Scientist: How does a small protein grip a greasy patch bordered by charged and polar side chains? That is the problem posed by this site on bacterial thymidylate kinase.

The target sequence is: MLAGKFIVFEGIDGAGKTTQMELLAGFFKRKGMPVLCTREPGGTRIGGRLRNLLLDPACHDINHRTEAILYAADRAQHVYEIIRPALDRGITVLCDRFVYSTLAYQGWGRGMDMALLLQLNELATGGLLPDAVVLLDIAVPEGMRRVMGQRSPDRLEGEKHVFFRRVREGYLDQAARRPDIFQVIRGDGTVEEVHRKIIEALGEL

The starting minibinder, 72 residues long, is: MKEKAKKKFKKVMDELFGEFGLTDEELDKIFDKAYEKFKELIDGEPLDKYIHAFVLFALAVAFEYLEKNKGY

This is the structural model for those sequences.
């Protein structure tokens, strides 16, 4: 049995990752492919408990280094419990956020030491790489408008416009360094136009 | 399993945070605290299913120790 494909969705909040991931899952299912949709943080039972620690506004005094390590712990369980077993069974995995979120948010956004973050990601994943990363890229003002219109802030998403600009720059830098796995898709078209662009980009898999 | 996890924790601590100079007694204390907290997270399930997540969780506990007791 050949291993399943591992496809990661990345982008700032408001970029449309959930909608596009569901549409792509539907497309693959109509083609008879077994598909698993998952996310980070919180993709496992224990990961859900870790996610609650990270996203609880009442826990806003967590040190940034501790936060990054807890994200890595969640990722470790998710990789070993959900992602690798599914891939080994030939199931295609669509994952909302992965190691690239840590580099974008904690690295570029918060200015944390990139060498540490890379070591944490390596410990968490054991070197697992996706077959493709779909980066949904939208303008920061548009992303902030989508988020602000829908919700109370959590600690990660309550940061200033400058923070989200750094995060977007971090994603684009990662894409430039790994054009072999990153597919940069502008998220400013209609839902259907973006979906078609994603399918076209992944057709090379 | 507990001893295997402790060895892995100490190895990772040395590789990432060896410059902070934690003693074996301090590492044992940190490990024990992390182990008890993590057992609650996994509702008594065997640790071997969670060893990678546990080691990373123990690093978070270690950093809290450093911040509280060493000023980092």

Colleague: It has to bury the nonpolar surface while accommodating the rim. Its third helix lies across the patch, flanked by the other two. All structures and outcomes here are computed predictions, plausible but not checked by measurement.

Scientist: Each mutant is built on and compared with the best design so far, the parent sequence. What happens with Val12 to Met, Leu56 to Phe and Phe57 to Met?

Colleague: Val12, in the first helix, touches target Leu123. In the third helix, Leu56 rests against target Ala72, Ala73, Leu123 and Ala124, and Phe57 against target Leu50 and Leu70. The mutant is predicted to bind more weakly. It has no reliable placement, so disturbed nonpolar packing is only a guess.

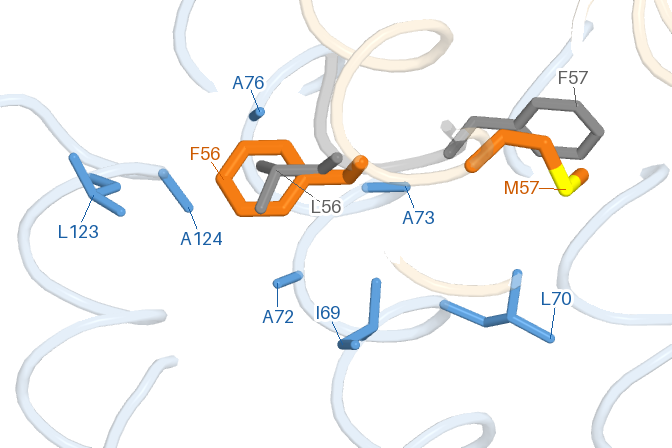
Leu56 to Phe and Phe57 to Met near target Leu70, Ala73 and Leu123, with old side chains gray, new ones orange and target residues blue. The close-ups each come from a single predicted structure, whose polar contacts are dashed; only those that persist from model to model count as bonds in the text.

Scientist: What about His52 to Asp?

Colleague: His52, in the third helix, lies against target Tyr80. This mutation is predicted to strengthen binding greatly, and it enters the parent sequence. Asp52 only grazes target Ala76, so the contacts don't explain the gain.

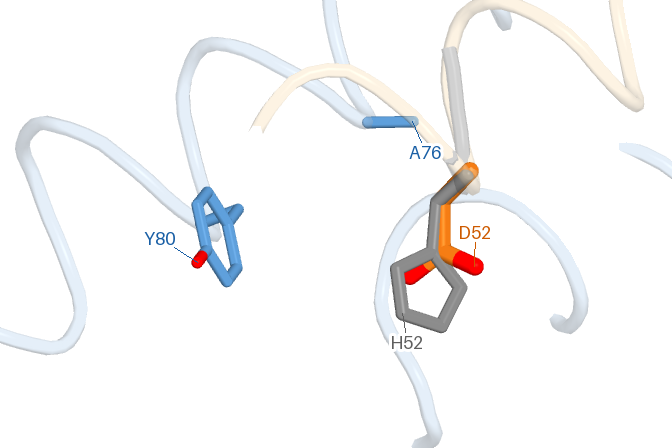
His52 to Asp, with target Ala76 and Tyr80.

Scientist: And Glu36 to Asp with Ala53 to Met?

Colleague: Glu36, in the second helix, has no lasting target contact, while Ala53 sits against target Gln77. The pair is predicted to be very damaging. Asp36 stays unengaged, and Met53 reaches target Ile46, Leu50, Ala73 and Gln77. Despite touching more, the long side chain may crowd a place where the helices approach closely.

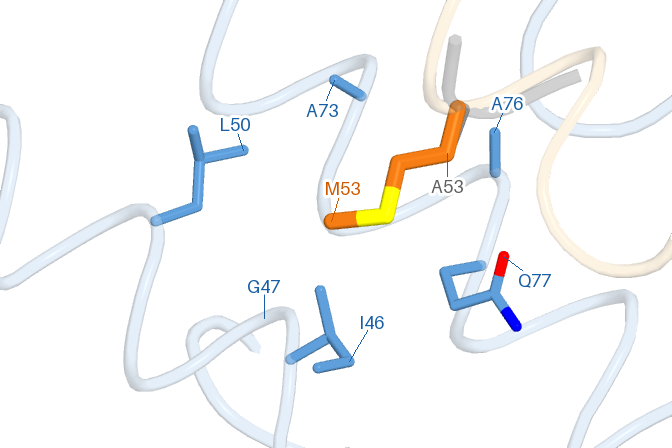
Ala53 to Met among target Ile46, Leu50, Ala73 and Gln77.

Scientist: How do Leu41 to Ala and Leu56 to Pro fare?

Colleague: Leu41, in the second helix, touches target Arg49 and hydrogen-bonds to it through the backbone. Leu56 occupies the patch around target Ala72 and Leu123. Predicted binding is much weaker. The Ala41 backbone bonds to target Arg45, and Pro56 keeps most of the patch but loses target Ala124. Proline lacks the amide hydrogen a helix needs, so it may distort the third helix.

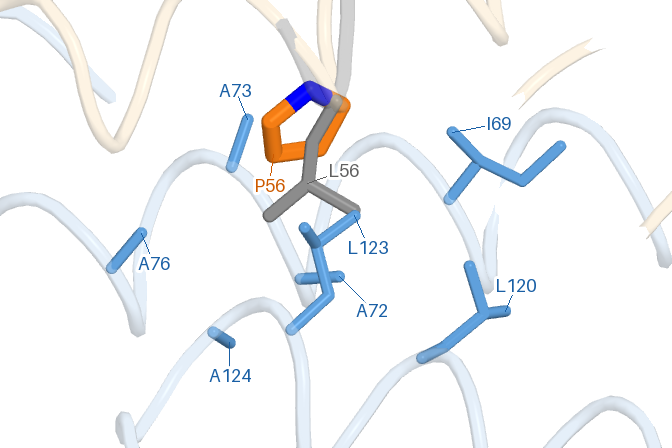
Leu56 to Pro beside target Ala72, Ala73, Leu123 and Ala124.

Scientist: Take Phe17 to Ile, Tyr50 to Gln and Phe63 to Asp.

Colleague: Phe17 meets target Leu116, Tyr50 covers target Ile46 and Gln77, and Phe63 leans on target Arg65. This mutant is predicted to bind far more weakly. Asp63 gains a salt bridge to target Arg65 and hydrogen bonds to target Asn63 and Thr66, and binder Leu59 picks up target Ile69. But Ile17 disengages, and Gln50 loses target Ile46. Polar bonds at the rim, competing with water, probably cannot repay the lost aromatic packing.

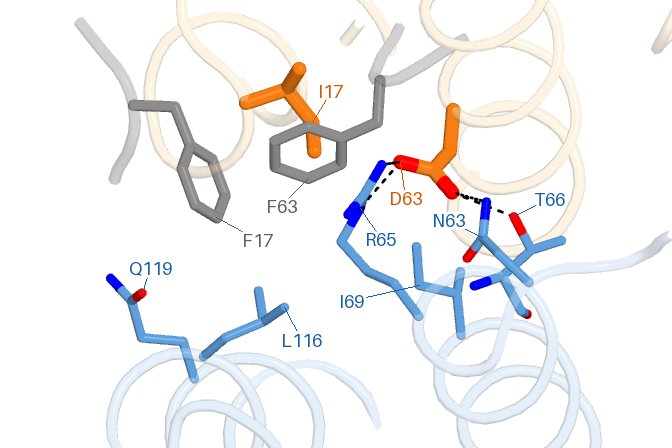
Phe63 to Asp and Phe17 to Ile, with target Asn63, Arg65, Thr66 and Leu116.

Scientist: What of Lys49 to Arg, Asp52 to His and Phe63 to Ala?

Colleague: The Lys49 backbone bonds to target Gln77, Asp52 brushes target Ala76, and Phe63 touches target Arg65. The combination is predicted to bind more tightly and becomes the parent sequence. Arg49 just reaches target Gln77, His52 returns to target Tyr80, and Ala63 settles against target Thr66. Binder Leu41 also gains target Leu50, and binder Glu64 bonds to target Asn63. The smaller residue at 63 may let the helix seat closer, though no mutation is isolated, and restoring His52 need not itself help.

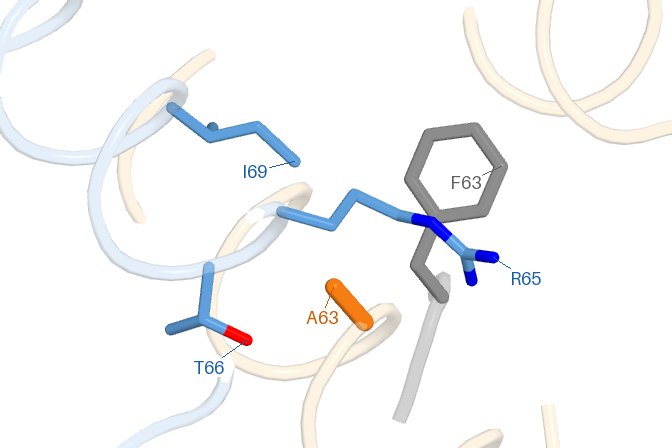
Phe63 to Ala near target Arg65, Thr66 and Ile69.

Scientist: Suppose the mutations are Ala53 to Asn and Glu64 to His.

Colleague: Ala53 contacts target Gln77, and Glu64, late in the third helix, hydrogen-bonds to target Asn63 and Thr66. These changes are predicted to weaken binding sharply. No dependable arrangement emerges, but crowding at 53 and lost hydrogen bonds at 64 are both plausible causes.

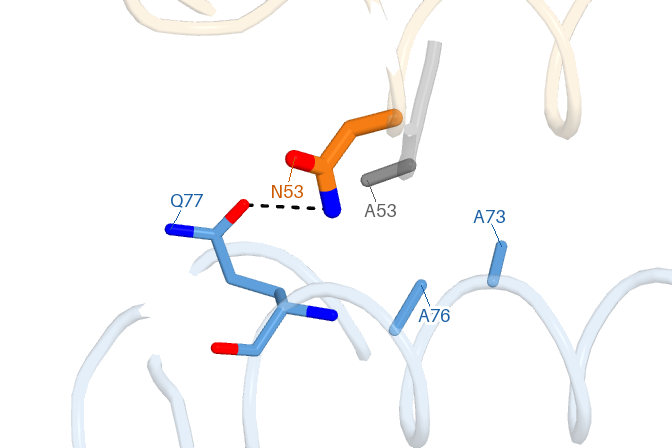
Ala53 to Asn, with target Ala73, Ala76 and Gln77.

Scientist: And Arg49 to Gln with Ala53 to Leu?

Colleague: Both binder residues touch target Gln77, Arg49 only faintly. Much weaker binding is predicted, and the binder's position is uncertain. Met, Asn and Leu at 53 all accompany large losses, suggesting limited room, although each comes with another mutation.

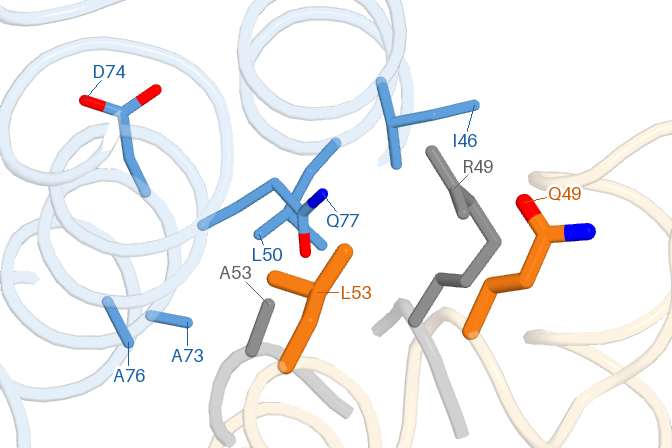
Ala53 to Leu and Arg49 to Gln near target Ile46, Ala73 and Gln77.

Scientist: What do Glu45 to Arg and Glu64 to Asp do?

Colleague: Glu45, in a binder loop, forms a salt bridge with target Arg45, while Glu64 bonds to target Asn63 and Thr66. The pair is predicted to be tolerated, with binding about unchanged, so the parent sequence stays. The new arginine faces the like charge of target Arg45, Asp64 makes a backbone hydrogen bond to target Thr66, and binder Tyr50 loses a bond to target Arg45. A new bond from binder Tyr72 to target Arg65 may partly compensate.

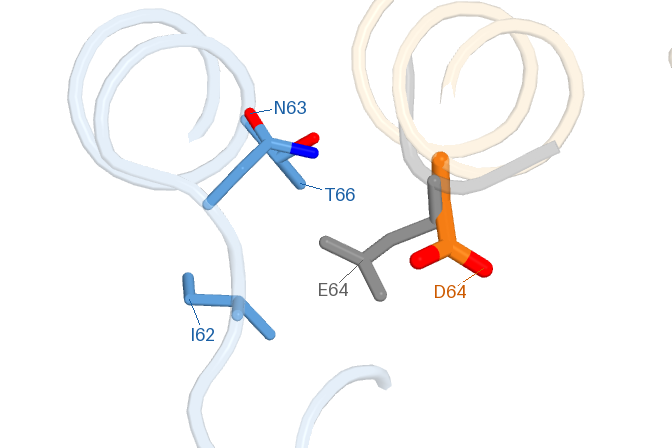
Glu64 to Asp beside target Ile62, Asn63 and Thr66.

Scientist: How about Leu41 to Ala with Glu67 to Lys?

Colleague: Leu41 now lies against target Ile46, Arg49, Leu50 and Leu53, and Glu67 against target Asn63. This mutant is predicted to be advantageous, and both mutations are carried forward. Ala41 still touches target Arg49, and its backbone bonds to that residue and target Arg45. Lys67 stays on target Asn63. A smaller side chain may give the arginines better access to the backbone, though the charge reversal could also contribute. This points to proline as the likelier culprit in the earlier Ala41 mutant.

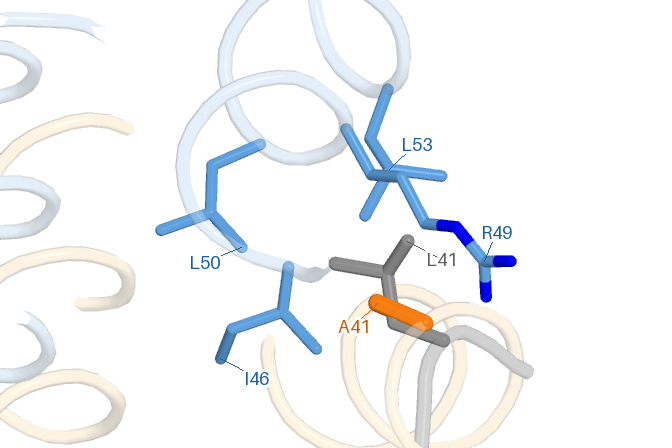
Leu41 to Ala, with target Ile46, Arg49, Leu50 and Leu53.

Scientist: Consider Ala41 to Ile, His52 to Leu and Ala60 to Pro.

Colleague: Ala41 engages those target arginines, His52 meets target Tyr80, and Ala60 nestles against target Ile69 and Leu70. The set is predicted to be severely damaging, leaving no trustworthy binding geometry. Another proline within the third helix is a natural suspect, but its effect cannot be separated from the others.

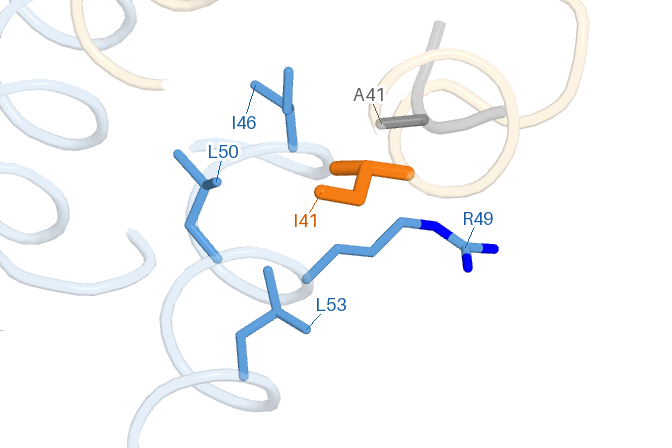
Ala41 to Ile near target Ile46, Arg49, Leu50 and Leu53.

Scientist: What follows from Tyr50 to Phe and Leu59 to Lys?

Colleague: Tyr50 rests on target Ile46 and Gln77, and Leu59 on target Ile69. The mutant is predicted to bind much more weakly. Its contacts are unresolved, but placing a charge against isoleucine could be costly, as could removing the tyrosine hydroxyl.

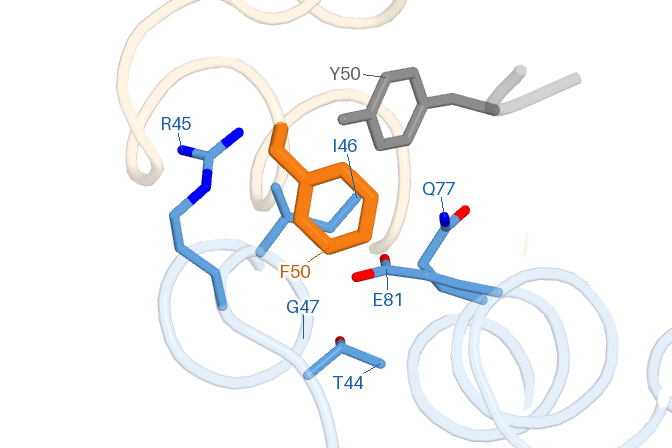
Tyr50 to Phe, overlaid on the parent sequence's pose, with target Arg45, Ile46, Gln77 and Glu81.

Scientist: And Arg49 to Ile, Val61 to Tyr and Glu64 to Thr?

Colleague: Binder Arg49 skims target Gln77, Val61 skims target Leu54, and Glu64 hydrogen-bonds to target Thr66. Together they are predicted to weaken binding greatly. The Ile49 backbone bonds to target Gln77 and Tyr61 presses on target Leu54, but Thr64 loses the hydrogen bond, and binder Lys37 loses its bond to the backbone of target Leu53. The bulky tyrosine may push these polar partners apart.

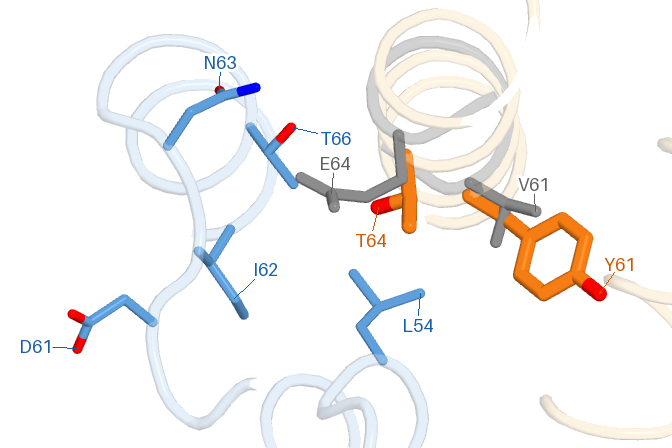
Glu64 to Thr and Val61 to Tyr near target Leu54, Asn63 and Thr66.

Scientist: What about Asp43 to His, Glu45 to Tyr and His52 to Asn?

Colleague: In the binder loop, Asp43 forms salt bridges with target Arg45 and Arg49, and Glu45 with target Arg45. His52 contacts target Tyr80. Binding is predicted to be far weaker. His43 and Tyr45 hardly reach target Arg45, and Asn52 grazes target Ala76 and Leu123. Binder Arg49 takes over target Tyr80, while binder Phe57 loses target Leu70. Since an earlier mutant tolerates replacing Glu45, losing Asp43, or both acids together, is the likelier cause.

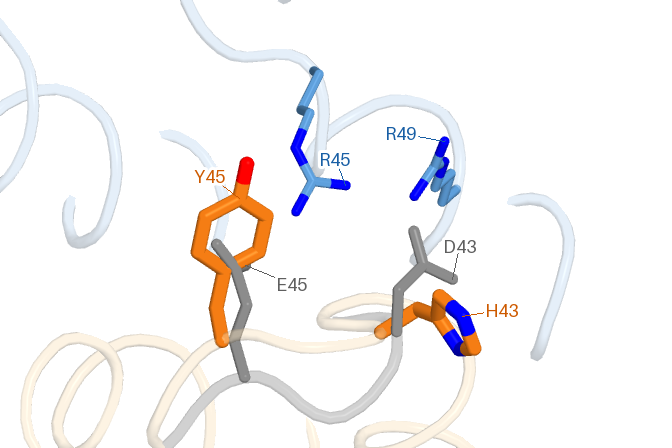
Asp43 to His and Glu45 to Tyr, with target Arg45 and Arg49.

Scientist: How do Glu15 to Asn, Ala60 to Phe and Ala63 to His turn out?

Colleague: Glu15 lightly touches target Gln119, Ala60 faces target Ile69 and Leu70, and Ala63 faces target Thr66. The mutations are predicted to be highly damaging, with no well-defined complex. Rings probably fit poorly here, especially at 60, since the starting design accommodates phenylalanine at 63.

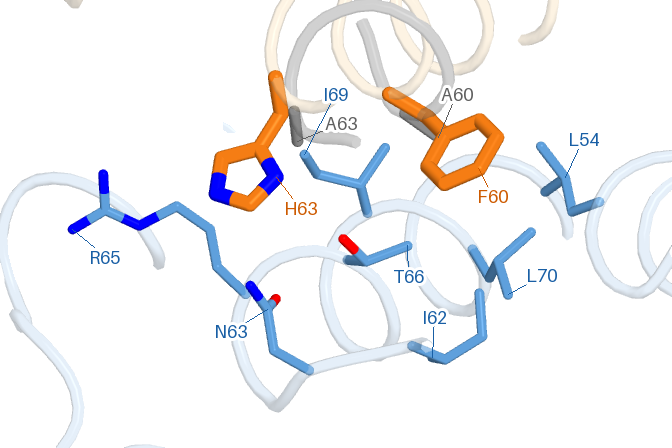
Ala60 to Phe and Ala63 to His near target Thr66, Ile69 and Leu70.

Scientist: Which design is best overall?

Colleague: The one carrying Leu41 to Ala, Lys49 to Arg, Phe63 to Ala and Glu67 to Lys. It is predicted to bind far more tightly than the start, with a confidently modelled interface.

Its sequence is: MKEKAKKKFKKVMDELFGEFGLTDEELDKIFDKAYEKFKEAIDGEPLDRYIHAFVLFALAVAAEYLKKNKGY

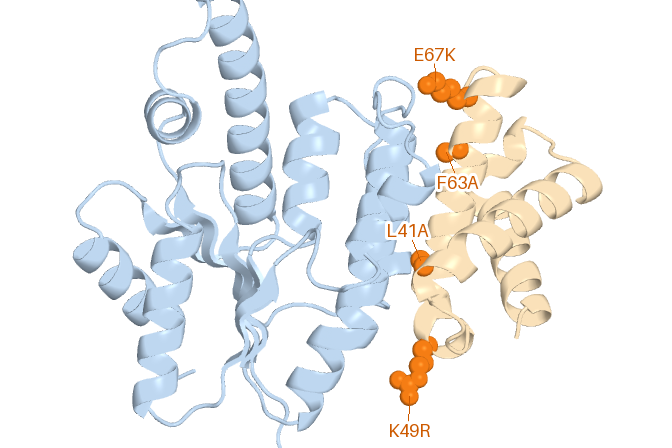
The final complex, with the target pale blue, the binder pale orange and side chains that differ from the start as orange spheres.

Scientist: So what does this target want from a binder?

Colleague: The predictions favor a nonpolar face on the third helix: Tyr50 on target Ile46, Leu56 by target Ala72 and Leu123, Phe57 among target Leu50, Leu53, Leu54 and Leu70, and Leu59 on target Ile69. They favor alanine at binder positions 41, 53, 60 and 63, probably for close approach. At the rim, they favor an acidic loop, particularly Asp43, facing target Arg45 and Arg49, and an acid at 64 near target Thr66. Position 52 is unsettled, since Asp is predicted to help alone, yet the best design has His.

Most mutations come in groups, so these preferences are inferences. They argue against proline in the third helix, bulk at 53 or 60, stripping the loop of its acids, and trading nonpolar packing for polar contacts.